Substitutions in an antibody Fv modelled against a SUA5 protein

The target was a putative translation factor, SUA5, from Betaproteobacteria, possibly just one domain of it. The site centred on a helix with acidic, nonpolar and glutamine side chains, bordered by strands and loops bearing arginines.

Target sequence: MSGSLAAHYAPTTPLRLVAPAQLADVVDALQQAGRRCAVVCRSPLPQAVSPHALRKLPDDPRGYARALYRALRELDHSAADLIVVEDVPVTPSWAAVTDRLRRSAAGAQATGLRDG

Starting Fv: VH: EVQLQESGPSLVKPSQTLSLTCSVTGDSNTVIFLSWIRKFPGNKLEYMGYIDGFGDTYYHPSLKSRISITRDTSKNQHYLQLSSVTTEDTATYYCANLPLNYWGEGTLVTVSA VL: DIVLTQSPATLSVTPGDSVSLSCRASQSVSSYLHWYQQKSHESPRLLIKYASTRLSGIPSRFSGSGSGTDFTLSINSVETEDFGMYFCQQSYTEAATFGGGTKLEIK

The two are predicted to dock like this:
Amino acid sequence: MSGSLAAHYAPTTPLRLVAPAQLADVVDALQQAGRRCAVVCRSPLPQAVSPHALRKLPDDPRGYARALYRALRELDHSAADLIVVEDVPVTPSWAAVTDRLRRSAAGAQATGLRDG
Amino acid sequence: EVQLQESGPSLVKPSQTLSLTCSVTGDSNTVIFLSWIRKFPGNKLEYMGYIDGFGDTYYHPSLKSRISITRDTSKNQHYLQLSSVTTEDTATYYCANLPLNYWGEGTLVTVSA
Amino acid sequence: DIVLTQSPATLSVTPGDSVSLSCRASQSVSSYLHWYQQKSHESPRLLIKYASTRLSGIPSRFSGSGSGTDFTLSINSVETEDFGMYFCQQSYTEAATFGGGTKLEIK
């Protein structure tokens, strides 16, 4: 991470981080509320939960990090109302991914006002 | 197991603001989204809106100018405010989670002079 | 708003009969159609989500079918605890709407 933080992707679609244990329930609730939900996950979703768009990323920090911004860019163009991202493990090996996810969520929050 | 219970006044005068509380007890973490629904005399149901787990609200367009849904996560309480009520707002008001599988018992609110 | 028309308004049946309740949408809601039961003096209870997915704990005599504009809730061999109101609800749009309901009553 030395000295090159100039290009961080923040989608225009609102982005929320969700704990793994709540992911399926949150997606189900959003769809029952009539919201198109785009999902970034590492874990499989139950078959009855069918989001508007889905990107399943590798379950290792390096693979995940390589794929993250392309996935967010693709989902940002999917006509979704919300991007929901399954949180990653809270461990040192995932710290760089956690930082990127927080920045992407904060940037999306500043541009994507749902109530506006 | 989770329980939802509505509370508030049973009688409100026209032009006032109707204010209700939904208290969530038990496994409150299972209620991520909280919605309000009302049932009019004659068995007509109306979906009013919700507050999601991120604090964002969504209001049915027919009510958008008059409705406010808020929450206090420290008290496990959610609130409905409906301004400028008329007798046509007389209904039984329910809180429920999404996907609408846990409902409160409902509270009848009468709007009358 | 998407209008959901339920028919018939009232069904009078004897326990053991099999019945079908209709919900018709004014425009396609794909499979985003859900069914609720409300017995006397109780809150609504979600039975079927996404047209045909029965919730855990709902008896197998309840089933749902349909897509687009025409949906059916079927109750095979009605039991005495099944009497009450039945509502459909769409979540295809954020402006969710309910149908007017069907009253299932004992003949």

The structures and binding outcomes were all predicted by computer, not measured. Binder residues are marked HC (heavy chain) or LC (light chain), and unmarked residues belong to the target. Numbering is sequential along each chain. Each design was built on and compared with the baseline, the best design up to that point.

1. HC D to M at position 56 was paired with LC K to L at position 49. The old residues formed salt bridges with R16 and D28, respectively. The predicted loss of binding was large, and no reliable pose emerged. Neither nonpolar replacement could pair with a charge, which probably mattered.

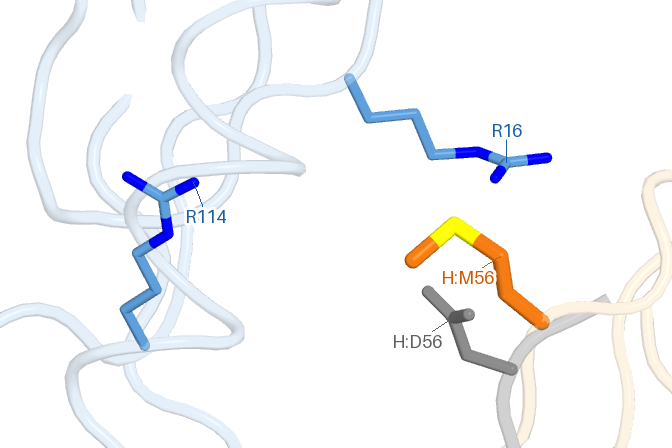
HC D56M near R16 and R114, with the old side chain gray, the new one orange and target residues blue. The close-ups each come from a single predicted structure, whose polar contacts are dashed; the text goes by what most predictions agree on, which may be fewer bonds.

2. This design changed HC Y to R at position 50, D to Y at 56 and L to M at 98. The originals packed on A33, paired with R16 and packed on A29, respectively. It was a much poorer predicted binder, with no dependable placement. Removing an acid and adding a base likely suited the arginine-rich edge of the site badly.

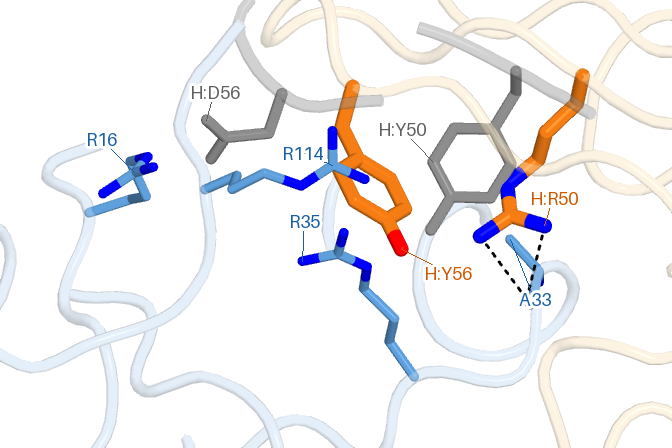
HC D56Y and Y50R with R16, A33, R35 and R114.

3. HC L to S at position 98, which touched A29, came with LC Y to A at 50 and S to D at 91. LC Y50 hydrogen-bonded to D28, LC S91 to the Q31 backbone, and both packed on Q32. The combination was predicted to impair binding severely, leaving the pose uncertain. Two smaller side chains and a new charge may have undone the fit along the helix.

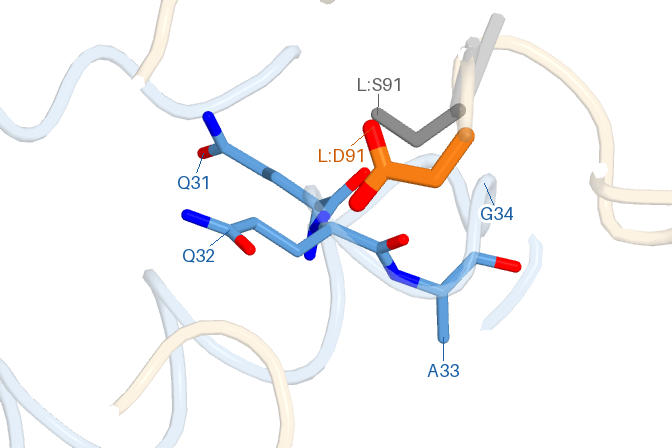
LC S91D overlaid beside Q31, Q32, A33 and G34.

4. The substitutions were HC L to F at position 100 and LC A to Q at 96, neither site having a steady target contact. Predicted binding was essentially unchanged, so neither was kept. In a shifted pose, LC Q96 hydrogen-bonded to the A33 backbone and HC F100 grazed D25. HC D52 traded its R35 salt bridge for one with R16, and HC L98 left A29, so gains and losses perhaps cancelled.

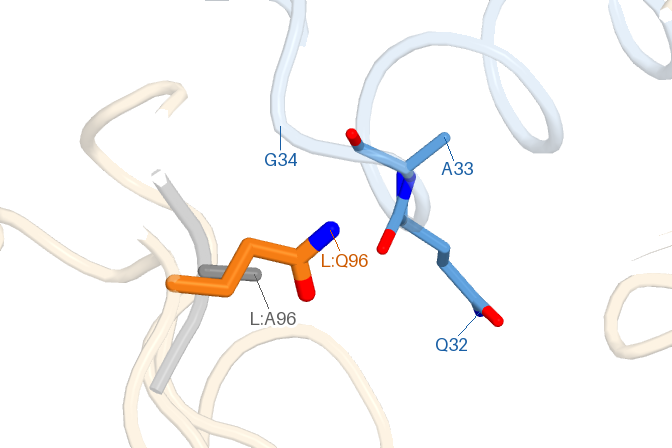
LC A96Q with Q32, A33 and G34.

5. Both substitutions were in CDR-H2: HC F to L at position 54, which packed on R16 and V18, and Y to W at 58, which only brushed R114. A large predicted loss followed, without a trustworthy pose. Leucine may have covered the strand surface less well than a flat ring, though the bulkier tryptophan could also have interfered.

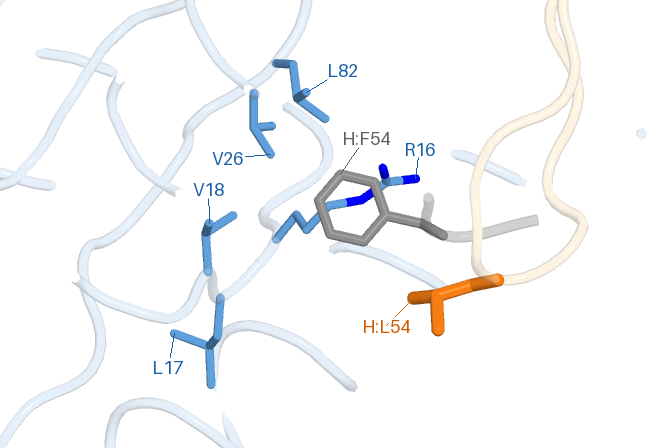
HC F54L among R16, L17, V18, V26 and L82.

6. HC G to V at position 53 was combined with HC L to F at 100. Neither old residue touched the target steadily. The pair was predicted to improve binding and became the baseline. HC V53 packed on V26 and HC F100 on D25, while HC P99 moved from Q32 to D28 and A29. Fuller coverage of the helix plausibly helped, although neither substitution was tested alone.

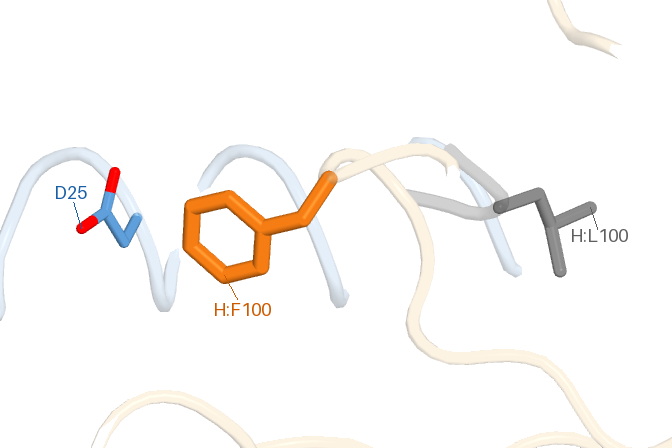
HC L100F beside D25.

7. Next came HC Y to R at position 58, which had no steady contact, and LC Y to R at 50. The LC tyrosine hydrogen-bonded to D28 and Q31 and packed on Q31 and the target's S50. This was a far poorer predicted binder. In a different pose, LC R50 paired with D25 and HC R58 found no steady partner. One salt bridge apparently could not replace the tyrosine's network.

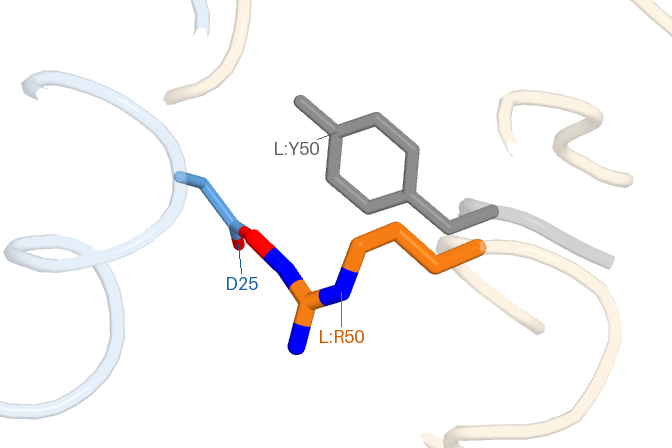
LC Y50R with D25.

8. HC F to E at position 54 accompanied LC K to H at 49. The phenylalanine lay on R16, V18 and V26, and the lysine paired with D28 and touched A48. Predicted binding fell sharply, and no convincing pose was found. Glutamate likely suited the two valines poorly, while histidine, shorter and mostly neutral, was a weak stand-in for lysine.

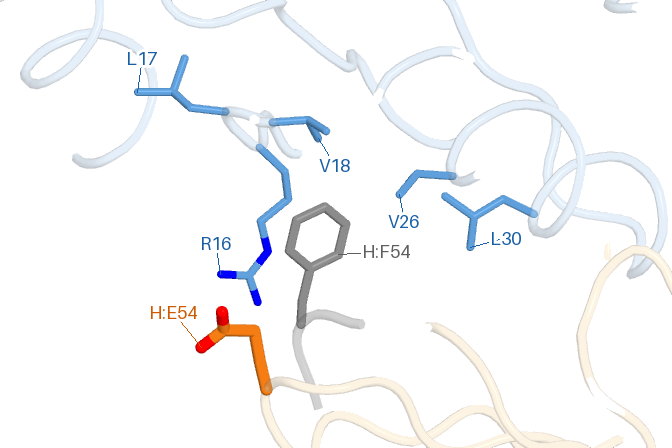
HC F54E overlaid near R16, V18, V26 and L30.

9. This design carried HC T to R at position 30, LC V to I at 29 and LC A to Q at 96. Only the alanine touched the target, lightly, at A33. The result was a predicted loss. LC Q96 hydrogen-bonded to the A33 backbone, and the other two made no steady contact. HC Y47 lost A33, LC Y32 lost R36 and LC Q89 lost its bond to the Q32 backbone, possibly outweighing the gain.

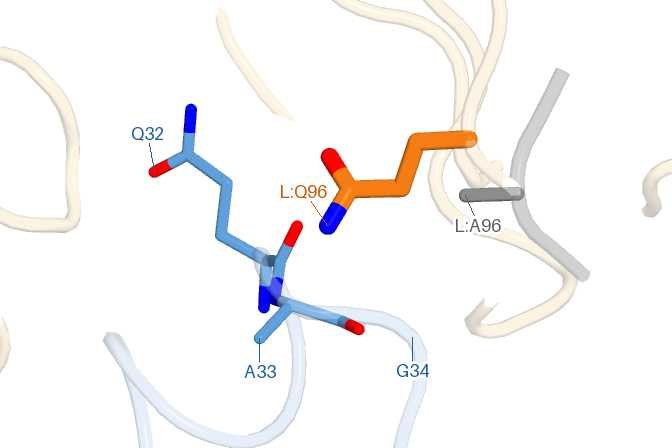
LC A96Q alongside Q32, A33 and G34.

10. In CDR-L2, LC Y to H at position 50 went with T to I at 53. The tyrosine bonded to D28 and Q31, and the threonine packed on A48. These were predicted to impair binding. LC I53 still met A48, but LC H50 only skimmed D28, Q31 and A48, suggesting that the smaller ring could not reproduce the hydrogen bonds.

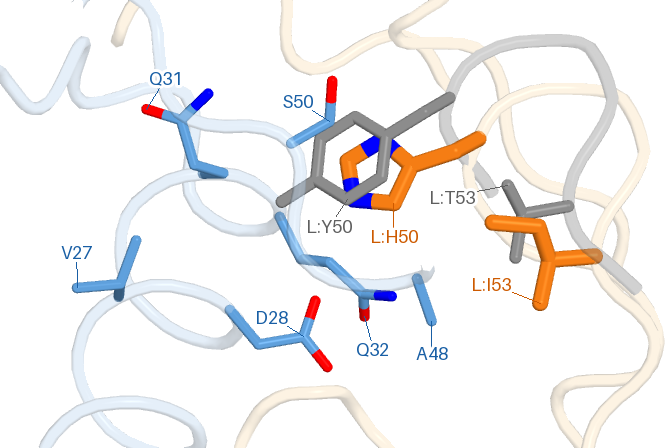
LC Y50H and T53I with the target's D28, Q31, A48 and S50.

11. HC D to V at position 52 was tried with LC Q to T at 89. The aspartate packed on L30, and the glutamine bonded to the Q32 backbone. The predicted loss was severe, with the pose unresolved. Threonine was perhaps too short for that bond, and valine removed a negative charge near the target's arginines.

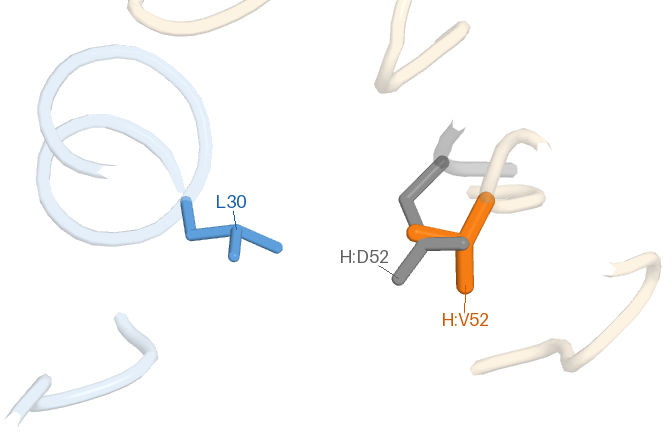
HC D52V overlaid beside L30.

12. The substitutions were LC H to Y at position 34 and LC S to Y at 91. Both originals packed on Q32, the histidine bonding to it and the serine to the Q31 backbone. The design was a much poorer predicted binder and had no reliable pose. Two tyrosines probably crowded the space around Q32.

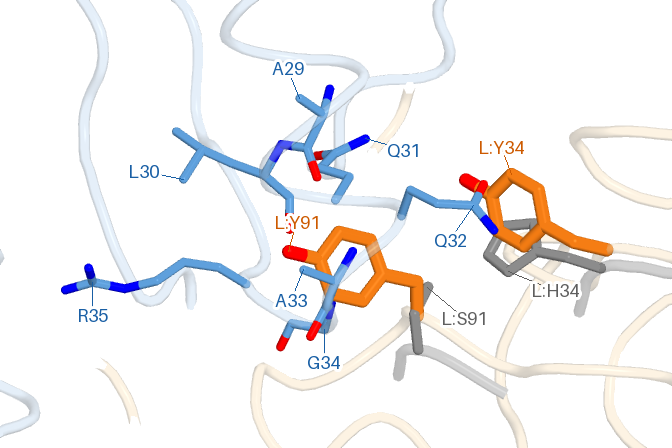
LC S91Y and H34Y overlaid around Q31, Q32 and A33.

13. HC D to G at position 52, which touched L30, joined LC Y to T at 50 and S to H at 91, whose original side chains hydrogen-bonded to the helix at D28 and Q31. Together they were predicted to impair binding greatly, and no clear placement emerged. Losing a ring at one spot and adding one at another may have spoiled the light chain's fit.

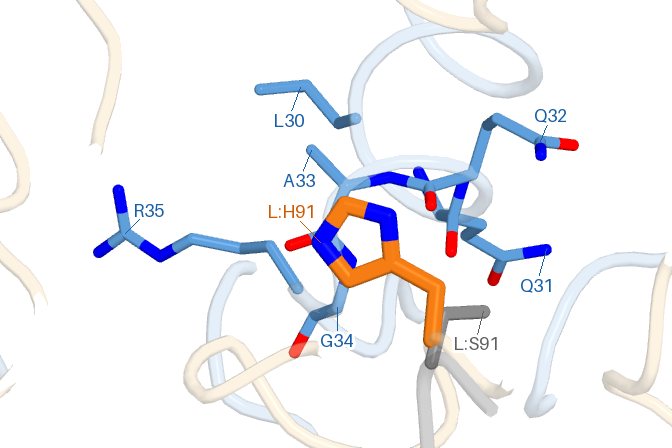
LC S91H overlaid near Q31, Q32, A33 and G34.

14. HC D to T at position 56 altered the salt-bridge partner of R16, and LC S to D at 31 altered a residue without steady contact. Binding showed a predicted loss. HC T56 merely grazed R16 and nearby loop residues, and LC D31 brushed the target's S50. The missing charge pair was the likeliest cause, consistent with designs 1 and 2.

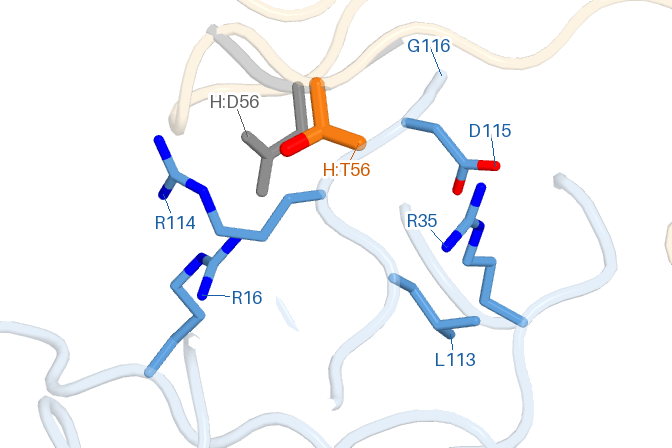
HC D56T with R16, R35, D115 and G116.

15. This design changed HC D to A at position 52 and F to M at 100, which had packed on L30 and D25, respectively. The predicted loss was large. HC A52 made no steady contact, HC M100 only brushed Q32, and HC P99 left A29. Thinner packing on the helix, along with the lost acid, could explain it.

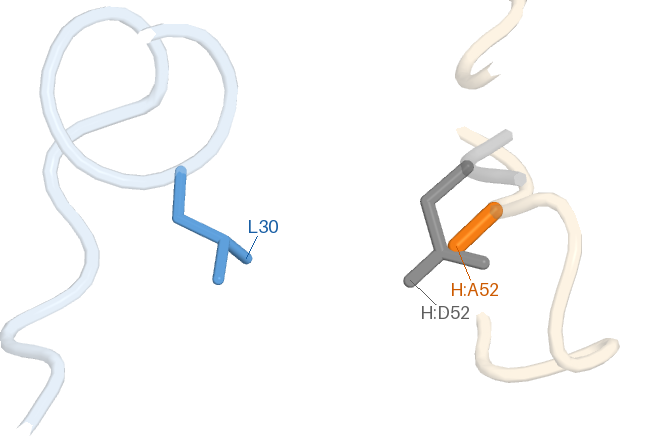
HC D52A beside L30.

16. LC H to G at position 34 was paired with LC K to I at 49. The histidine bonded to Q32, and the lysine paired with D28. Predicted binding was far poorer, with no credible pose. Neither replacement offered a polar side chain, so both interactions were presumably lost.

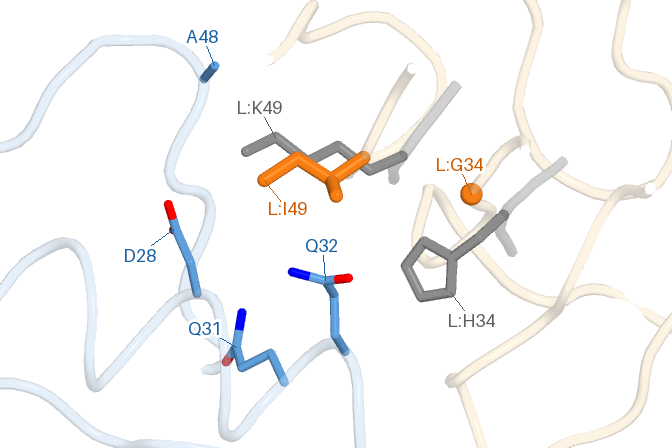
LC K49I and H34G with D28, Q31, Q32 and A48.

17. HC V to R at position 31 came with LC S to E at 30 and A to Q at 96. The first two sites had no steady contact, and the alanine grazed A33. The set gave a predicted gain and became the baseline. HC R31 formed a salt bridge with D115, LC Q96 bonded to the A33 backbone, and LC E30 had no steady partner. LC H34 and LC Y50 gained bonds to the Q32 backbone, while LC Y50 lost its bond to the D28 side chain. Since LC Q96 also appeared in designs 4 and 9 without a net gain, the new salt bridge was a plausible, though unisolated, contributor.

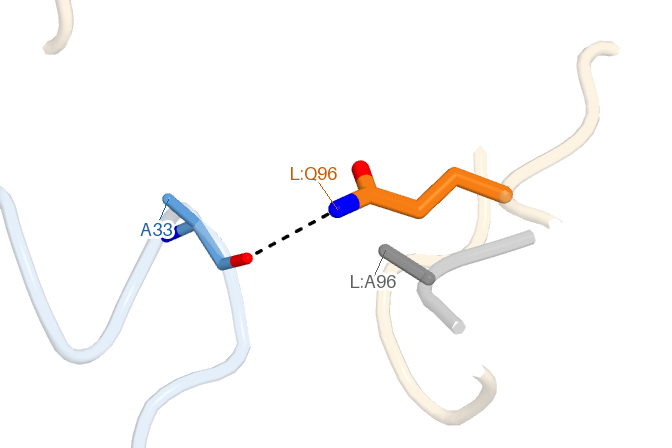
LC A96Q beside A33.

Design 17 was the best overall, a far better predicted binder than the start, with a confidently modelled interface. It carried HC R31, V53 and F100 and LC E30 and Q96.

Final Fv: VH: EVQLQESGPSLVKPSQTLSLTCSVTGDSNTRIFLSWIRKFPGNKLEYMGYIDVFGDTYYHPSLKSRISITRDTSKNQHYLQLSSVTTEDTATYYCANLPFNYWGEGTLVTVSA VL: DIVLTQSPATLSVTPGDSVSLSCRASQSVESYLHWYQQKSHESPRLLIKYASTRLSGIPSRFSGSGSGTDFTLSINSVETEDFGMYFCQQSYTEAQTFGGGTKLEIK

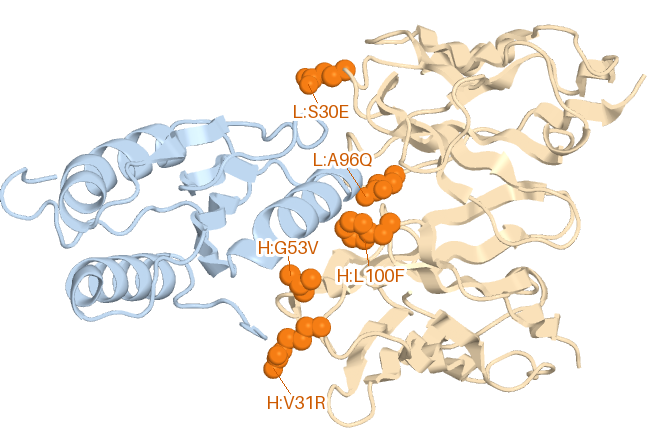
The final complex, with the target pale blue, the binder pale orange and side chains differing from the start as orange spheres.

For this target, the predictions favored a nonpolar surface against the helix and strand: HC F33 on A29 and L30, HC V53 and F54 on V26, with HC F54 also covering V18, and HC P99 and F100 along the helix. Around that they favored matched charges, namely acids at HC 52 and 56 for R35 and R16, lysine at LC 49 for D28, and arginines at HC 31 and 71 for D115. The end of the helix, Q31 to A33, suited hydrogen-bonding side chains: LC H34, Y50, a small S91 and, in the final combination, Q96. Because substitutions always came in groups, individual roles remained inferences. The predictions disfavored designs that removed the acids or lysine, replaced the rings at HC 54 or LC 50, or added bulk around Q32.